# Minibinder design against elongation factor P

The binder covered a patch of strands and loops on elongation factor P from Planctomycetota, where exposed aromatic and aliphatic side chains lay among charged and polar ones.

Target sequence: MANMKMRDVKVGEAIMYNNEIWVIFDRHEQTRGNLRTYWQVKLKHLERGNVVEQRFSPDDNVEKIMLNRQEYEYLYKDGDMFVVMDPKTFEQTFVSETLVPEAQRGFMVPNMKLSLLKIEERVVQVELPLVIEVDVIDAPEGARGDTATSVTKLATIETGAEVRVPGHIRKGDKIKIRTEDGEFRGRVGQ

Starting binder, 63 residues: DLAEEFRELSEEDREKLLRFIEAFIRRLREQGGDFADLSEEERENFIRQIYEFLERVRERRRQ

Folding the sequences together gives this model.
């Protein structure tokens, strides 16, 4: 943690704001006639993910939080822990499932790449890839002649989670989904 | 004897160990190598992770 000027904190870095950790999501300079320049900064809450806009002077003192991202490979779940492998050392690390957003826990696919967000070696959050490719292990058969246009259905993916897909998706297909909300993003090979 | 310990694992624990080994092999292939190309340290690290896994299984059995 370090006190520094707001101008020296980059997008993607974190600060302490109102006693909570926020990531600089976006910023841009604003000038009003002959008045001093200020920055309009979008702050994303580290844990909740909500975004607020706040005005800063480039000269404002802020407390920077050193947030490190490290890539790992997910192996398997063991009880309430996800087990991940460091690709450099092969060390297996245990991460509490509570560090994965609840809505995304069903998208923890073995062998996927993910990132651990750390503050001074303590894991504070898990980041999943924006889009993942998953196998469909069950999907209801539609009526004969189903198309892909307006009919959707619930399919079960390899993790056991349910996702809404177009009616033409079948058991055995590999699909792309957005991990934020499970939105169908296409069939692999389309 | 690792082969004997592997055979005595539950199906669940065997699958967990195999997922680790498969991930390790995939990483090697992504870098264009295989097990023979590893340094002695890298081989020792891999073997140590296998033994640490087995020790966790043994500890669970004692409970």
């Amino acid at each position: 943690m370090a006190n520094m000027k707001m101008r020296d904190v980059k997008v993607g870095e974190a600060i302490m704001y109102n006693n909570e950790i926020w990531v600089i999501f976006d910023r841009h300079e604003q000038t009003r006639g002959n008045l001093r320049t200020y920055w309009q900064v979008k702050l994303k809450h580290l844990e909740r993910g909500n975004v607020v806009e706040q005005r800063f002077s480039p000269d404002d003192n802020v407390e920077k939080i050193m947030l490190n991202r490290q890539e790992y490979e997910y192996l398997y779940k063991d009880g309430d822990m996800f087990v991940v492998m460091d690709p450099k050392t092969f060390e297996q690390t245990f991460v509490s499932e509570t560090l994965v957003p609840e809505a995304q826990r069903g998208f923890m696919v073995p062998n996927m790449k993910l990132s651990l967000l750390k503050i001074e070696e303590r894991v504070v959050q898990v980041e999943l890839p924006l889009v993942i490719e998953v196998d469909v292990i069950d999907a209801p058969e539609g009526a004969r002649g189903d198309t892909a246009t307006s009919v959707t259905k619930l399919a079960t993916i390899e993790t056991g989670a349910e996702v809404r897909v177009p009616g033409h998706i079948r058991k055995g297909d590999k699909i792309k989904i957005r991990t934020e909300d499970g939105e169908f993003r296409g069939r692999v090979g389309q | 004897d690792l082969a004997e310990e592997f055979r005595e694992l539950s199906e669940e624990d065997r699958e967990k160990l195999l997922r680790f080994i498969e991930a390790f092999i995939r990483r090697l292939r992504e870098q264009g190598g295989d097990f023979a190309d590893l340094s002695e340290e890298e081989r020792e690290n891999f073997i140590r992770q296998i033994y640490e896994f087995l020790e966790r299984v043994r500890e669970r059995r004692r409970q």

Helices 2 and 3 of the binder formed the starting interface. Binder F20 lay against target L75, M85, F90 and Q92, while binder K16 and R60 paired with target D78, and binder R26 with target E73.

Every structure and binding outcome here was computed, not measured, and reflects a model's judgment of the interface. Each design was compared with the parent sequence, the best found up to that point.

## 1. K16G and F20H

These helix 2 mutations greatly reduced predicted binding, and the binder could not be placed reliably. K16 had touched target Y76 and paired with D78, while F20 had covered the patch around L75 and M85. Glycine removes a side chain and weakens helices, and histidine is more polar than phenylalanine, so either could have been responsible.

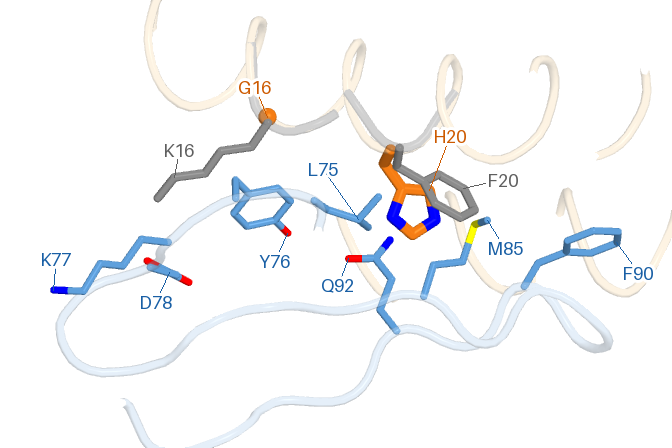
K16G and F20H laid onto the parent's pose near target L75, Y76, D78 and M85, with old side chains gray, new ones orange and target residues blue. These views use one predicted model apiece and draw its polar contacts as dashes; some don't hold up in repeat predictions, and the text doesn't count them.

## 2. E42L

Predicted binding improved with E42L in helix 3. The glutamate had rested on target F90, and the leucine settled against neighboring T89. A nonpolar side chain probably suited this loop edge better than a charge. The gain came even though binder R27 lost its hydrogen bond to the backbone of target P87 and approached the like charge of K113. E42L was carried forward.

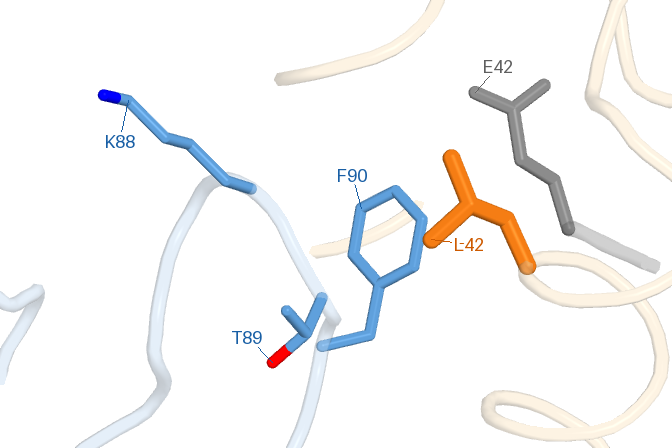
E42L beside target K88, T89 and F90.

## 3. F20L and F53L

Together, F20L and F53L reduced predicted binding. On helix 2, L20 still reached target L75 and Q92 but no longer M85. On helix 3, L53 lay against target Y76, which F53 had only grazed. Poorer coverage of M85 was a plausible cause, although the mutations were not separated.

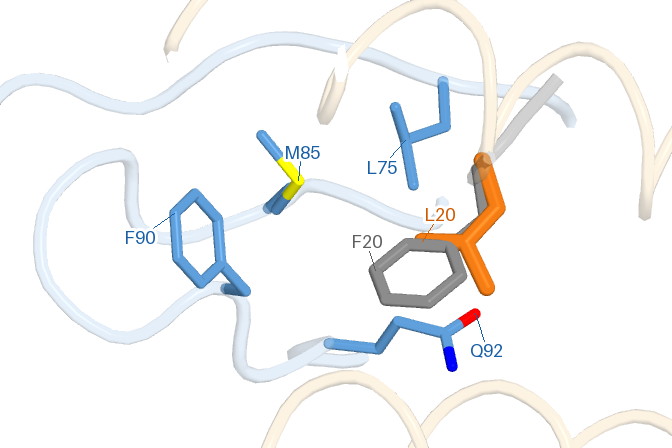
F20L among target L75, M85, F90 and Q92.

## 4. K16Y

K16Y caused a large reduction in predicted binding. The tyrosine stayed against target Y76 and hydrogen-bonded to the backbone of K77, but the salt bridge to D78 was gone. Lysine's charge or its slim, flexible shape may have fitted this acidic edge better than a ring.

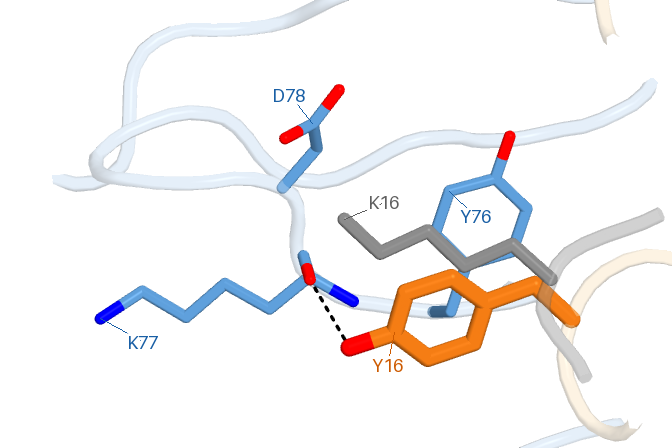
K16Y near target Y76, K77 and D78.

## 5. R26Y and R56N

Replacing these arginines, on helices 2 and 3 respectively, reduced predicted binding. R26 had formed a salt bridge with target E73 and a hydrogen bond with N111, while R56 had hydrogen-bonded to target Q92 and leaned on F94. Neither replacement kept a stable contact, so either loss could have mattered.

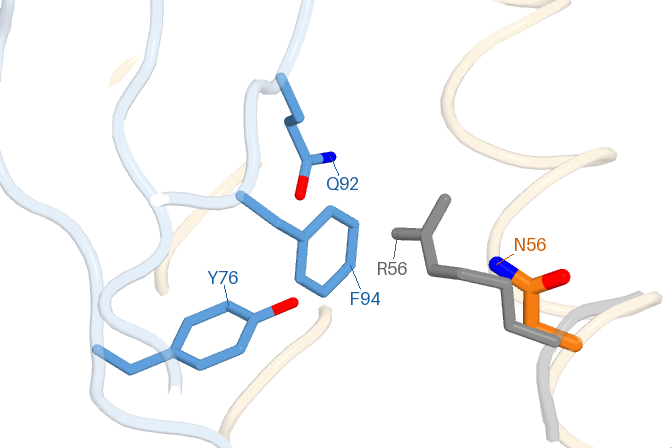
R56N with target Y76, Q92 and F94.

## 6. R27Q and Q49E

This pair improved predicted binding. On helix 2, Q27 preserved the packing against target P87 and F90 without placing a positive charge near K113. On helix 3, E49 kept the contact with target E91 and the hydrogen bond to the Q92 backbone, and now also packed against Q92. Binder N45 gained a hydrogen bond to the backbone of target T89. Relief of repulsion may have helped, but neither mutation was tested alone. Both entered the parent sequence.

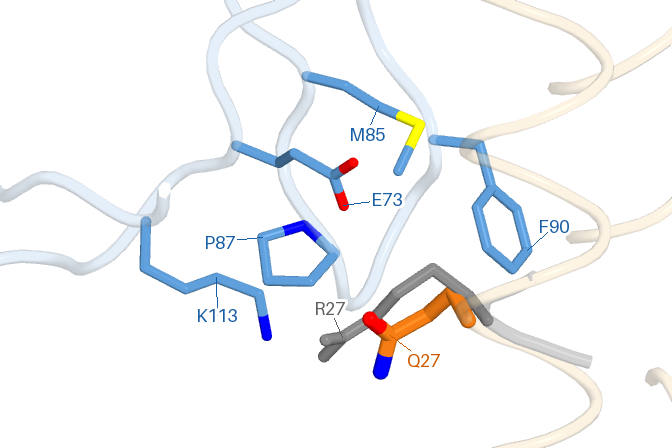
R27Q near target P87, F90 and K113.

## 7. E40P

E40P left predicted binding essentially unchanged and was not kept. Neither residue made lasting contact with the target. Proline usually disrupts helices, but may have been tolerated this near the start of helix 3.

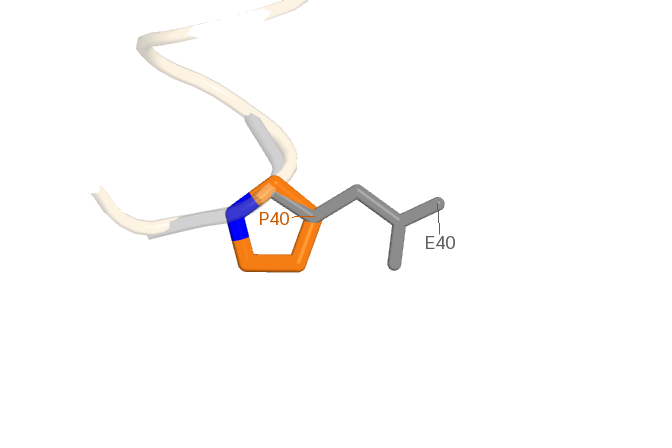
E40P, with no target residue close enough to be drawn.

## 8. K16A, L42V, F53L and R60N

Predicted binding was sharply reduced by this combination, which gave no dependable pose. K16A and R60N removed positive charges that had paired with target D78. L42V shortened the side chain against target T89 and F90, and F53L removed a ring beside target Y76. The damage could not be assigned to any one mutation.

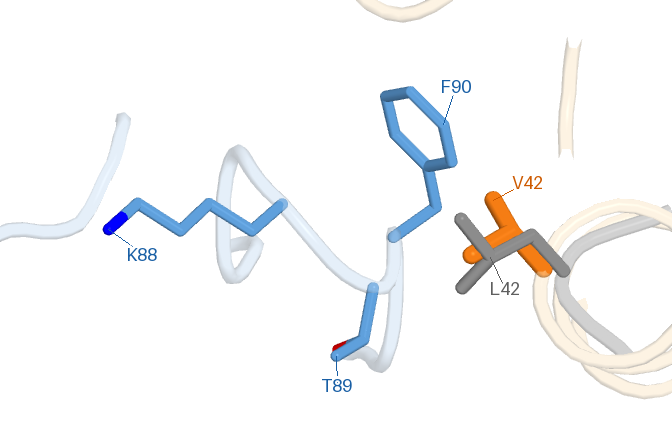
L42V beside target K88, T89 and F90.

## 9. L42F

With L42F, predicted binding was reduced. Phenylalanine touched target T89 and F90 just as leucine had, so the contacts did not explain the difference. The larger, rigid ring may have fitted the loop less comfortably.

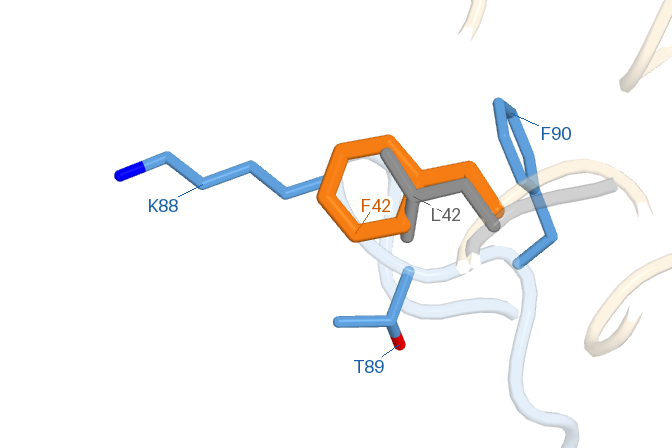
L42F next to target K88, T89 and F90.

## 10. F53D

F53D made no appreciable difference to predicted binding, and the parent sequence stood. Packing against target Y76 gave way to a hydrogen bond with Q92, and binder E49 gained another to that glutamine. Either the ring had contributed little or the polar contacts compensated for it.

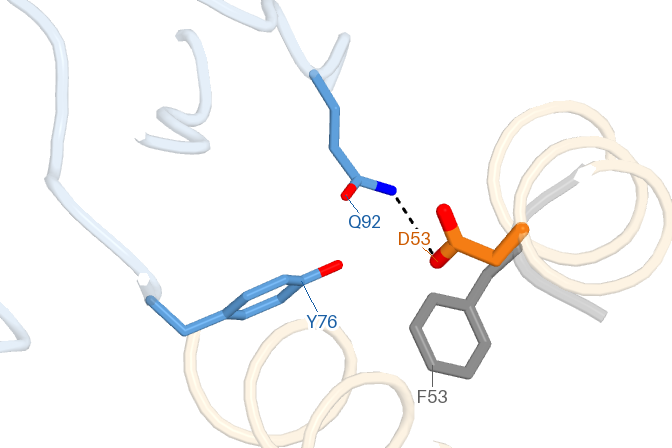
F53D with target Y76 and Q92.

## 11. K16Y

On the current parent sequence, K16Y reduced predicted binding, though less steeply than in design 4. Tyrosine again touched target Y76 and traded the D78 salt bridge for a hydrogen bond to the K77 backbone. Binder R19 gained a hydrogen bond to the backbone of target L75, while binder R26 lost one to N111. The repeat supported a preference for lysine over tyrosine.

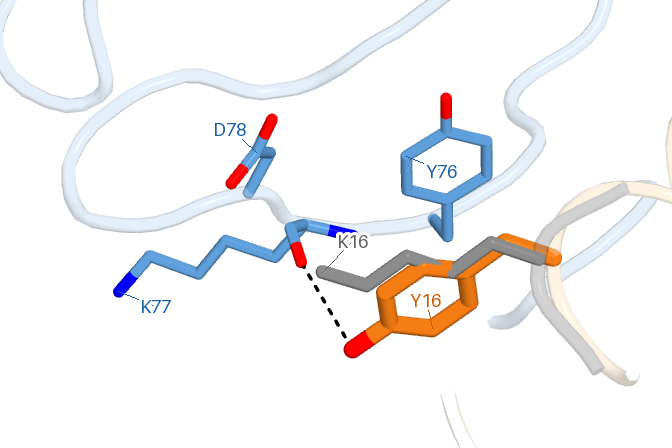
K16Y alongside target Y76, K77 and D78.

## 12. R56Y

Predicted binding stayed about level with R56Y, which was not adopted. Tyrosine kept the packing against target F94 and hydrogen-bonded to D78 instead of Q92, while binder R48 lost its salt bridge to target E91. Unlike the short asparagine of design 5, it still reached the target, suggesting that reach mattered more here than charge.

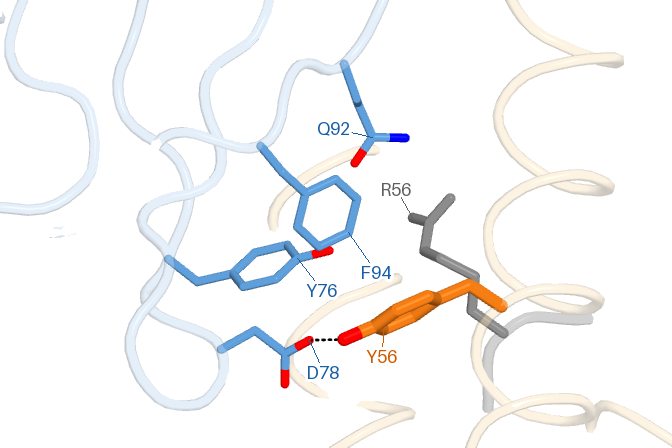
R56Y among target Y76, D78, Q92 and F94.

## 13. F24V, Q31D, N45S and E49T

These mutations reduced predicted binding. On helix 2, V24 still touched target F90, while D31 lost a marginal contact with P87. On helix 3, S45 retained the hydrogen bond to the backbone of target T89. T49 touched target Q92 but lost both the bond to its backbone and the contact with E91. Shorter side chains may have loosened the fit, with no single cause isolated.

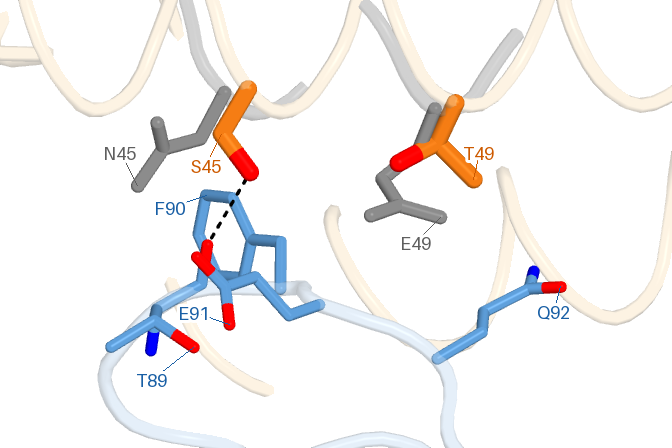
N45S and E49T along target T89, F90, E91 and Q92.

## 14. F20M, E30M, L42F and R56K

A large reduction in predicted binding followed, and the binder's position became uncertain. F20M removed the ring over target L75 and M85, E30M removed the charge paired with target K113, and R56K altered the side chain contacting target Q92 and F94. L42F had been unfavorable alone, but the shares of the others were unknown.

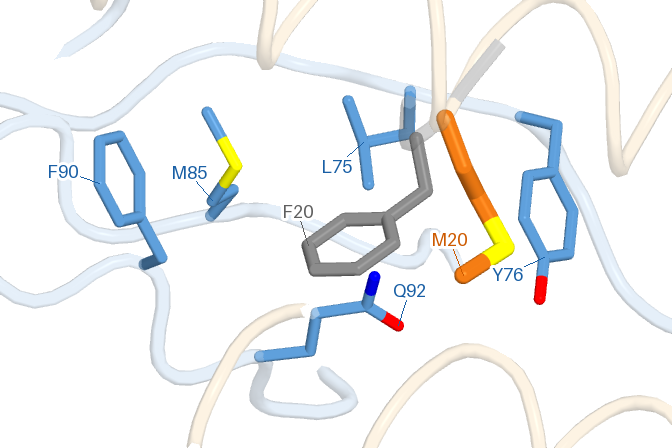
F20M near target L75, M85, F90 and Q92.

## 15. R14Q, R19H, E22I and I25A

These helix 2 mutations improved predicted binding and were kept. R19 had rested on target P110, whereas H19 also reached L75 and hydrogen-bonded to N111, with a backbone hydrogen bond as well. I22 packed against target N111, where E22 had made no stable contact. Positions 14 and 25 remained clear of the target.

Binder A23 gained contact with target E73, and binder R26 shifted its hydrogen bond to the N111 backbone. A closer fit around N111 probably helped, though no mutation was isolated. Binder K16 lost its salt bridge to target D78, so that pairing was apparently not indispensable.

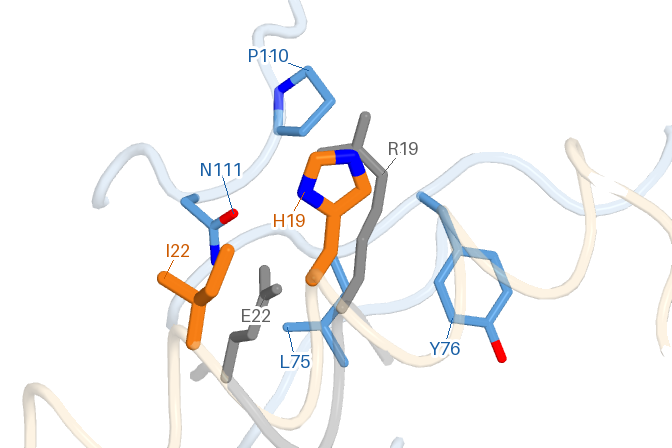
R19H and I22 from E22I beside target L75, P110 and N111.

## The final design

Design 15 was the best overall, with a confidently modelled interface and greatly improved predicted binding over the start. It carried R14Q, R19H, E22I, I25A, R27Q, E42L and Q49E.

Final binder: DLAEEFRELSEEDQEKLLHFIIAFARQLREQGGDFADLSEELRENFIREIYEFLERVRERRRQ

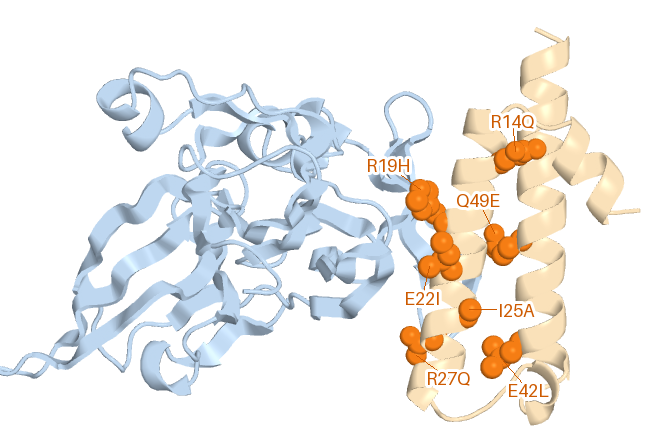
The final complex, with the target pale blue, the binder pale orange and side chains that differ from the start as orange spheres.

## What the target wanted

The predictions favored nonpolar cover for the target's exposed hydrophobic residues: binder F20 over L75 and M85, F24 on F90, and L42 against T89 and F90. Leucine at 42 was the only gain isolated by a single mutation, and it outperformed both glutamate and phenylalanine. Every design replacing F20 fared worse, though always with other mutations present.

Around that core, they favored binder K16 beside target Y76, and H19 with I22 near target N111. Neutral binder Q27 by target P87 and E49 at the backbone of target Q92 were favored as a pair. The best design also retained salt bridges from binder R26, E30, R48 and R60 to target E73, K113, E91 and D78 respectively, none tested individually.

Binder positions 40, 53 and 56 tolerated proline, aspartate and tyrosine respectively. The predictions argued against aromatic rings at 16 and 42 and, more tentatively, against shortening the side chains at 20, 49 and 56 or placing positive charge near target K113.